# Reshaping an antibody against a RusA nuclease

A phenylalanine on a helix of the target, a RusA family crossover junction endodeoxyribonuclease from Pseudomonadota, meets both chains of our starting antibody Fv. Every structure and outcome here is computed, and none is measured.

Target: MIILPHPVSANRYWRTFRNRTVRSAEANQYRKDAQFAFLLAKGQKHAGPVRVSIQFHPRTNKDGSASKMRLDIDNVIKVALDALNGLAYEDDKQIVAVSAELAGPVPHGGLTVTVEAA

Starting antibody: VH: QVQLVQSGGGVVQPRRSLRLSCAASGFTFSSYTFHWVRQAPGKGLEWVAVIDVDGDLTYYADSVKGRFTVSRDNSKNTLYLQMNSLRAEDTSVYYCARQDDLKDSSGRVVGVADTWGQGTLVTVSS VL: QPVLTQPPSASGSPGQRVTISCSGSSSDIGRYYINWYQQLPGTAPKLLIYSNNQRPSGVPDRFSGSKSGTSASLAISGLQSEDEAVYYCAALIFFFSKAAVFGGGTKLTVL

Co-folded model of the target and the binder:
Amino acid sequence: MIILPHPVSANRYWRTFRNRTVRSAEANQYRKDAQFAFLLAKGQKHAGPVRVSIQFHPRTNKDGSASKMRLDIDNVIKVALDALNGLAYEDDKQIVAVSAELAGPVPHGGLTVTVEAA
Amino acid sequence: QVQLVQSGGGVVQPRRSLRLSCAASGFTFSSYTFHWVRQAPGKGLEWVAVIDVDGDLTYYADSVKGRFTVSRDNSKNTLYLQMNSLRAEDTSVYYCARQDDLKDSSGRVVGVADTWGQGTLVTVSS
Amino acid sequence: QPVLTQPPSASGSPGQRVTISCSGSSSDIGRYYINWYQQLPGTAPKLLIYSNNQRPSGVPDRFSGSKSGTSASLAISGLQSEDEAVYYCAALIFFFSKAAVFGGGTKLTVL
């Protein structure tokens, strides 16, 4: 189980440069943070097929309630899978199942990600 | 036997520097992530810094960021904490700790700070 | 700013069972693998429990850990005078520039 920071929105994660999709500076920083979280969690790099489970935790408002300004779950999936590419698996083709759900809020938000052999 | 032996503590005036050492024996030092954890007199444990196996990734608590530097010399099996611009609130016992690989009942490998040094006292007083 | 909250003290008589709680926000504790440390006076912390409920080699089975969705617990059965110590819950997590979070500690007194 890997705990990641609140994801960058997909429209800020990727940008278009000369008809190519490239990672932004925010995306590169998010991937560095994911590398550290993977190290702390003693994450396993899988050689074969994997199942990925994602829980998205919105930010907590000052009054303790969940932030209503949250990313769409499909954008969260794209960012989470990209952040773990090269860490939990070498190639996106290894992913044979993905699940994602909205979970309870936490201070500063975040992701909880589990990668298991299929 | 797995062992971490610490040195380098003492009494120092504010705004001065100290370097702590943590010498490892009985295991392959270069295979492990290390942490620094401190404890102010009569207070709880506070995480300070972490360094990965080759020293490329380091992270610091906000209270020490910019003032403290964690480093390692894998050829000498030694972990260091360089403490600059010391403040009274840095007064603590400083522990080095190895992040060990343990298996849970499901066979999953989990990281845990299992092996700790004996601690070294740093006192910052005017 | 601590993510993990413990009662500051607990007490029990020899032979009794004592439970020490560790809580976070409603979603925090469920995401963490909780470890427990014993700190005797003047010594380094000693690992008692890791991954919520696992005992490392050499820890007596009268120490046990559990976690439910909103809290973790350390239980000490058959309480002995040498169990008088401070007990910390902890997690190794990346959280806002932190690699580890410790509870505030619970001082256990054996009556």

That phenylalanine is target Phe36. Numbering runs sequentially along each chain, and antibody residues are marked heavy-chain or light-chain. Each mutant is built from and compared with the reference, the best design so far.

## The light-chain loops and their surroundings

The first mutant has phenylalanine in place of heavy-chain Gly111, aspartate in place of light-chain Ser27 and arginine in place of light-chain Phe96. The glycine grazes target Leu40 and Lys42, the serine hydrogen-bonds to the target Pro105 backbone, and the original phenylalanine rests on target His108. Following these substitutions, the antibody is predicted to bind far more weakly. No reliable pose emerges to show why.

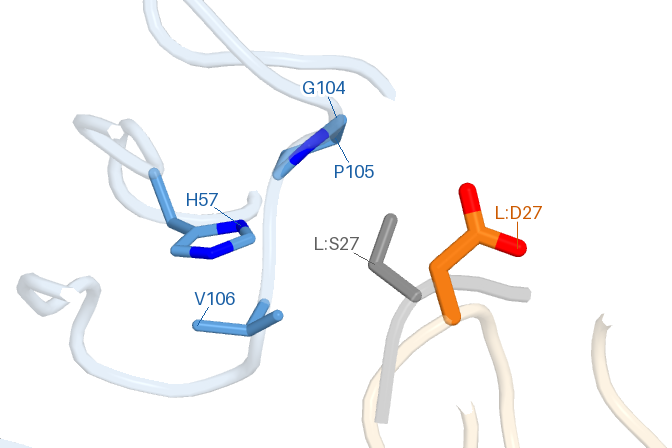
Aspartate (orange) in place of light-chain Ser27 (gray), overlaid on the reference pose near target Pro105 and Val106 (blue). Here and below, any dashes link polar atoms that lie close in one sampled model; the description keeps to bonds found in a majority of the models.

Next comes phenylalanine in place of light-chain Asp28, which brushes target Val106 and Pro107. Given this substitution, we would expect diminished binding. The ring's placement is uncertain, leaving the loss unexplained.

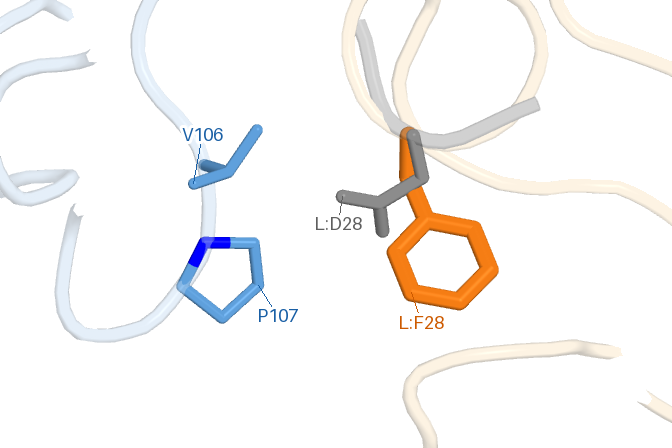
Phenylalanine in place of light-chain Asp28, near target Val106 and Pro107.

Now take asparagine in place of heavy-chain Asp52, glycine in place of light-chain Phe96 and proline in place of light-chain Ala99. The aspartate skims target Leu39, the phenylalanine meets target His108, and the alanine lies against target Phe36 and Leu40. The resulting complex is likely far looser than the reference's. Its geometry is unresolved, but glycine and proline may both distort light-chain CDR3.

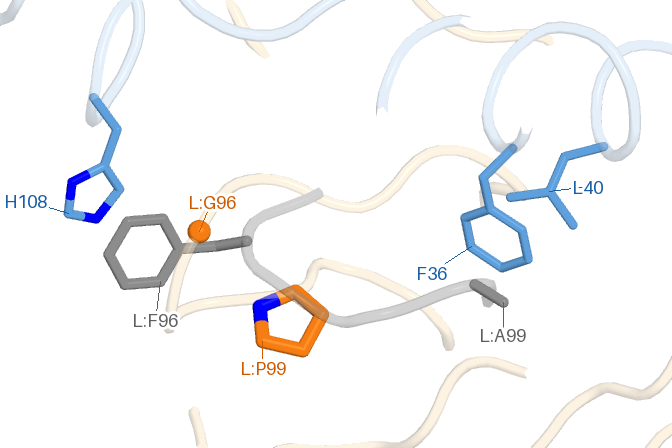
Glycine and proline in place of light-chain Phe96 and Ala99, overlaid on the reference pose near target Phe36, Leu40 and His108.

Asparagine in place of heavy-chain Asp52 returns, with tyrosine and alanine in place of heavy-chain Lys103 and Asp114, which lack steady target contacts, and glycine in place of light-chain Ala99. Relative to the reference, this set seems to strongly disfavor complex formation. No dependable pose results, though losing the alanine's methyl beside target Phe36 may contribute.

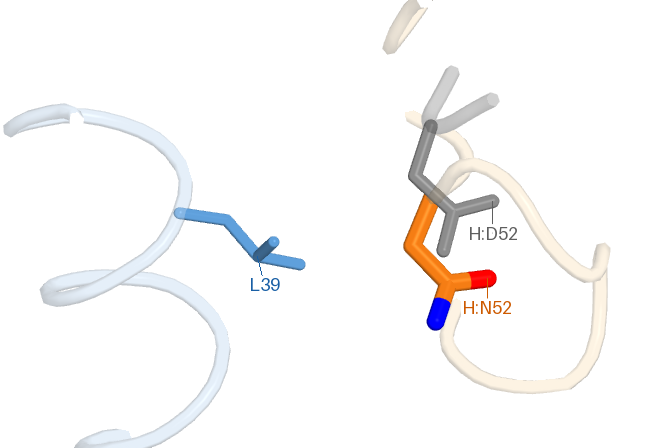
Asparagine in place of heavy-chain Asp52, near target Leu39.

Consider glutamine, leucine and glycine in place of light-chain Arg31, Ile93 and Phe94. On the target, the arginine leans on Ile3 and His57, the isoleucine grazes Ile3 and Leu40, and the phenylalanine nestles among Pro5, Asp33, Phe36 and Ala37. Following these substitutions, predicted binding is far weaker. Removing such a well-surrounded ring is a plausible cause, although this mutant does not isolate it.

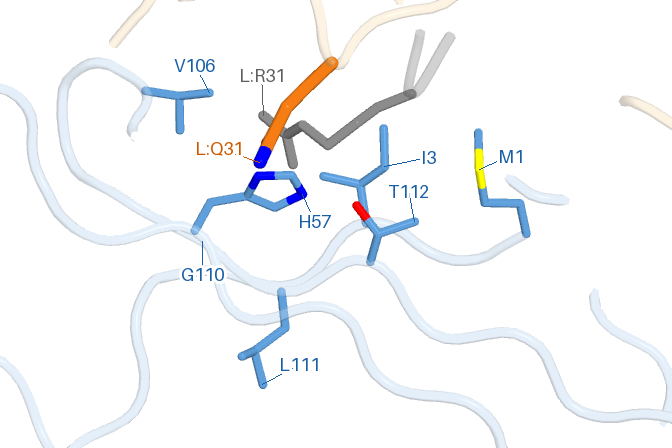
Glutamine in place of light-chain Arg31, near target Ile3 and His57.

Another mutant puts lysine in place of light-chain Tyr32, which lies against target Ile3. Given this substitution, we would expect greatly diminished binding. The new contacts are uncertain, but a flexible, charged side chain probably covers isoleucine less well than a ring does.

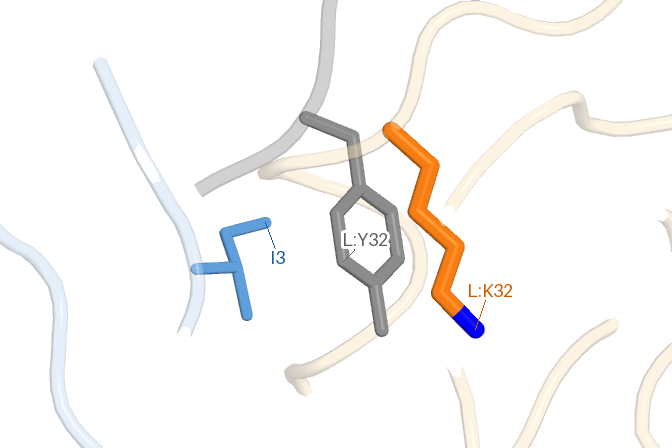
Lysine in place of light-chain Tyr32, near target Ile3.

What about lysine in place of light-chain Arg31, the neighbor of target Ile3 and His57? This complex is likely far looser than the reference's, with no settled pose. Both residues are positive, so arginine's reach or flat guanidinium group may be what matters.

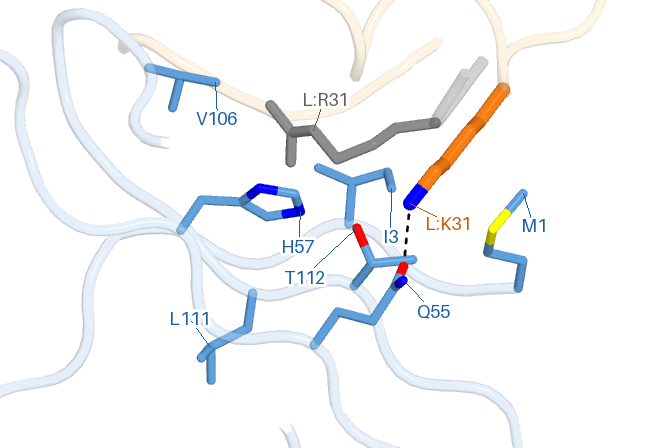
Lysine in place of light-chain Arg31, near target Ile3, Gln55 and His57.

## The heavy chain along the target helix

Here glycine goes in place of heavy-chain Gln99, which lightly touches target Leu39, Leu40 and Lys42. Relative to the reference, this seems to strongly disfavor complex formation. Such faint contacts hardly explain the loss; glycine may leave a cavity or loosen heavy-chain CDR3.

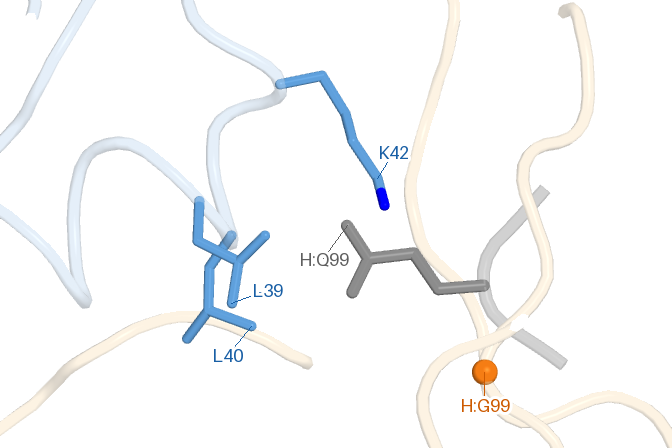
Glycine in place of heavy-chain Gln99, near target Leu39, Leu40 and Lys42.

The next mutant has glutamine and alanine in place of heavy-chain Leu57 and Asp100, plus tryptophan and glycine in place of light-chain Ser27 and Arg31. On the target, the leucine meets Gln35, the aspartate has no steady partner, the serine bonds to Pro105, and the arginine meets Ile3 and His57. Following these substitutions, the antibody is predicted to bind far more weakly. Losing the arginine could suffice, but the other changes may contribute.

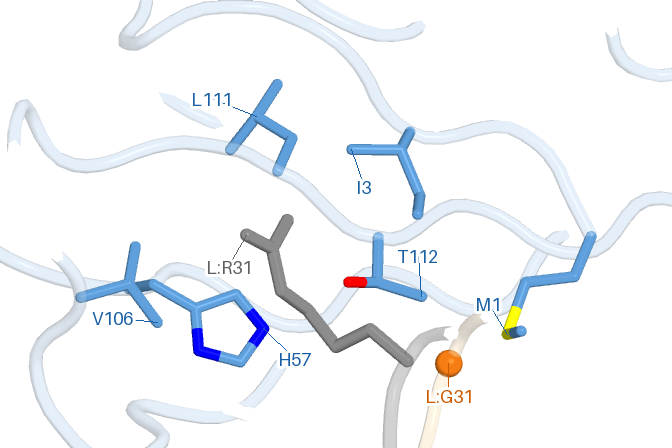
Glycine in place of light-chain Arg31, overlaid on the reference pose near target Ile3 and His57.

Now try methionine in place of heavy-chain Gln99, at the edge of target Leu39, Leu40 and Lys42. Given this substitution, we would expect improved binding, and the mutant becomes the reference. Methionine only grazes target Leu39 and Lys42. Read alongside the glycine mutant, this suggests that the position needs filling, preferably with something nonpolar.

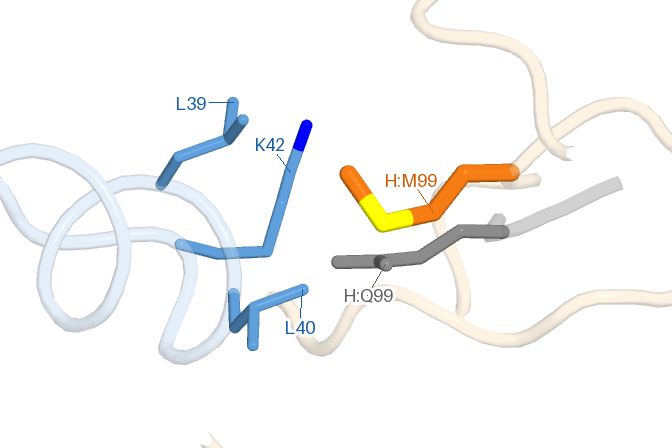
Methionine in place of heavy-chain Gln99, near target Leu39, Leu40 and Lys42.

Threonine in place of heavy-chain Val50 arrives with phenylalanine, arginine and lysine in place of heavy-chain Leu102, Lys103 and Asp114. Only the valine has a steady partner, target Phe36. The complex is likely tighter than the reference's, and all four substitutions carry forward. Threonine, shaped much like valine, keeps that contact, while the others still make no lasting ones, so contacts do not explain the gain.

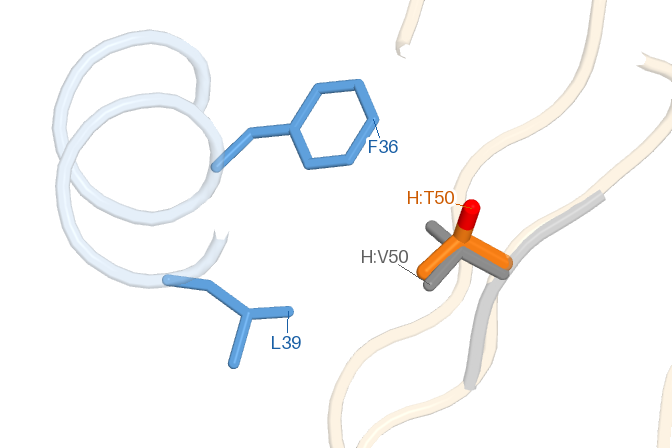
Threonine in place of heavy-chain Val50, near target Phe36 and Leu39.

## The target strands and the neighboring helix

Phenylalanine in place of light-chain Asp28 reappears, with glycine and leucine in place of light-chain Tyr33 and Ala100. None of the old residues steadily touches the target in the current reference. Relative to that reference, the trio seems to favor complex formation, and all three are kept.

The new ring sits against target Ile3, His57, Val106 and Gly110. Light-chain Arg31 trades target His57 and Val106 for Met1, while light-chain Tyr32 gains a hydrogen bond to the target Ile3 backbone and contact with target Ala41. Heavy-chain Asp52 loses its packing against target Leu39. The ring plausibly suits this largely nonpolar patch, but alone it lowers the starting antibody's predicted binding, so any benefit probably depends on accompanying or intervening substitutions.

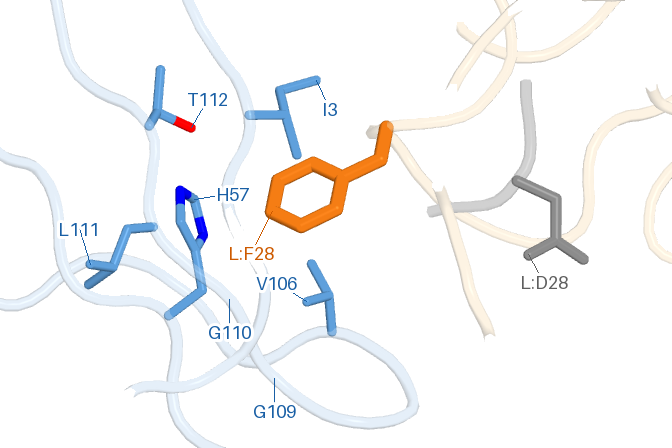
Phenylalanine in place of light-chain Asp28, with the old antibody overlaid on the new pose, near target Ile3, His57, Val106 and Gly110.

Next are glycine, glutamate and lysine in place of light-chain Ser27, Tyr32 and Ala99. The serine now skims target Val106, and the alanine meets target Phe36. The tyrosine covers target Met1, Ile3 and Ala41, hydrogen-bonding to the backbones of the first two. This complex is likely far looser than the reference's. Its pose is unclear, but charges probably suit these greasy surfaces poorly.

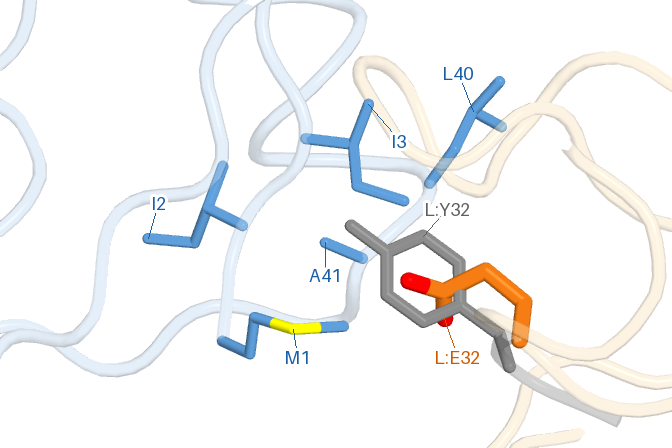
Glutamate in place of light-chain Tyr32, overlaid on the reference pose near target Met1, Ile3 and Ala41.

Take tryptophan in place of heavy-chain Thr33, which brushes target Leu39. Relative to the reference, this seems to strongly disfavor complex formation. The indole cannot be placed reliably and may be too bulky beside the helix.

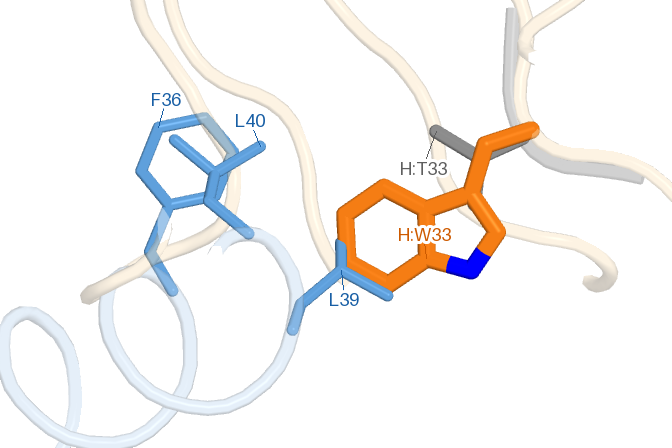
Tryptophan in place of heavy-chain Thr33, overlaid on the reference pose near target Phe36, Leu39 and Leu40.

Another mutant combines lysine and asparagine in place of heavy-chain Tyr59 and Asp101 with tyrosine in place of light-chain Phe96. The old residues respectively touch target Phe36, form a salt bridge with target Lys42 and rest on target His108. Following these substitutions, predicted binding is far weaker. Lost aromatic packing and lost charge pairing are both plausible causes.

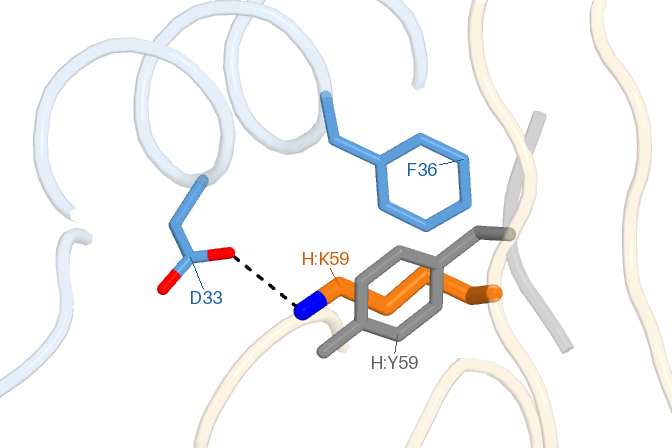
Lysine in place of heavy-chain Tyr59, near target Asp33 and Phe36.

Serine in place of heavy-chain Asp101, the partner of target Lys42, comes with lysine and glycine in place of light-chain Arg31 and Tyr32, which both cover target Met1 and Ile3. Given these substitutions, we would expect greatly diminished binding. No trustworthy pose emerges, but the salt bridge and the grip on the target's N-terminus probably both suffer.

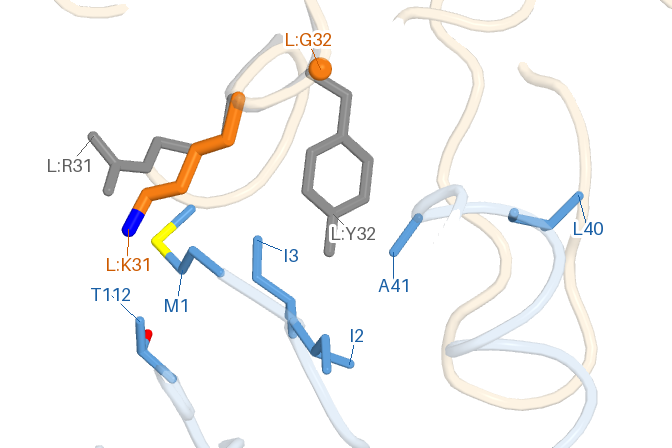
Lysine and glycine in place of light-chain Arg31 and Tyr32, overlaid on the reference pose near target Met1, Ile3 and Ala41.

Now consider serine in place of heavy-chain Thr33, at the fringe of target Leu39. The complex is likely looser than the reference's. Serine still grazes that leucine, and heavy-chain Met99 gains packing against target Lys42, so contacts do not explain the loss. Together with the tryptophan mutant, this suggests that threonine's modest, branched shape fits here.

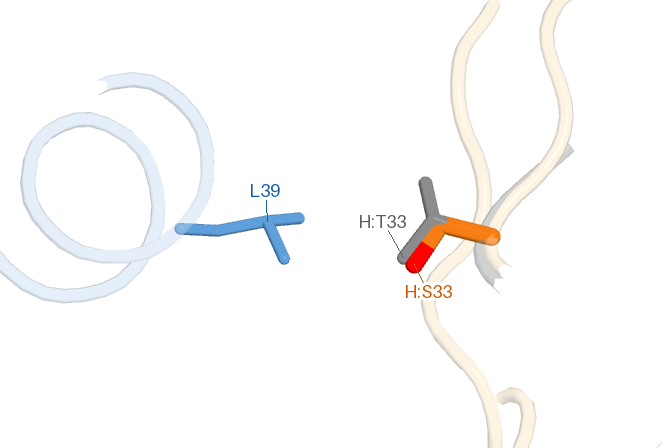
Serine in place of heavy-chain Thr33, near target Leu39.

## The whole interface

The best design carries heavy-chain Thr50, Met99, Phe102, Arg103 and Lys114 with light-chain Phe28, Gly33 and Leu100. Its interface is confidently modelled, and its predicted binding is far better than the starting antibody's.

Final antibody: VH: QVQLVQSGGGVVQPRRSLRLSCAASGFTFSSYTFHWVRQAPGKGLEWVATIDVDGDLTYYADSVKGRFTVSRDNSKNTLYLQMNSLRAEDTSVYYCARMDDFRDSSGRVVGVAKTWGQGTLVTVSS VL: QPVLTQPPSASGSPGQRVTISCSGSSSFIGRYGINWYQQLPGTAPKLLIYSNNQRPSGVPDRFSGSKSGTSASLAISGLQSEDEAVYYCAALIFFFSKALVFGGGTKLTVL

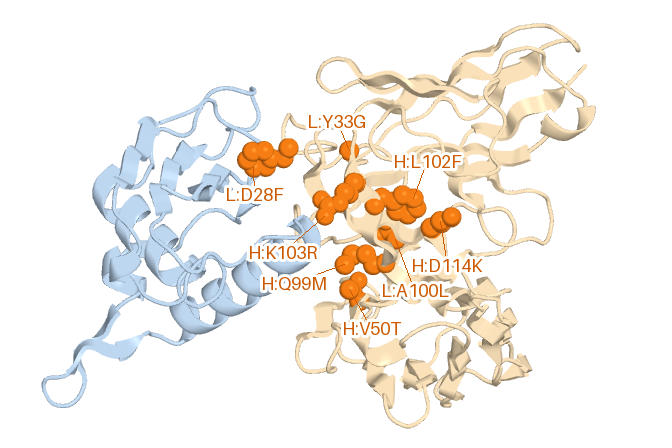
The final complex, with the target pale blue, the antibody pale orange and side chains that differ from the start as orange spheres.

Around target Phe36, the predictions favor aromatic rings at light-chain 94 and heavy-chain 59, leucine at heavy-chain 57, and compact residues at heavy-chain 50 and light-chain 99. They also favor heavy-chain Asp101 opposite target Lys42 and light-chain Phe96 against target His108, although all these preferences rest on combined substitutions.

Single substitutions support light-chain Arg31 and Tyr32 over the target's N-terminus, and heavy-chain Thr33 and Met99 beside the helix. Light-chain Phe28 extends the nonpolar contact, but only in a suitable background. The predictions argue against trimming contact residues to glycine, replacing interface rings with charged side chains, or crowding the helix with a bulky residue at heavy-chain 33.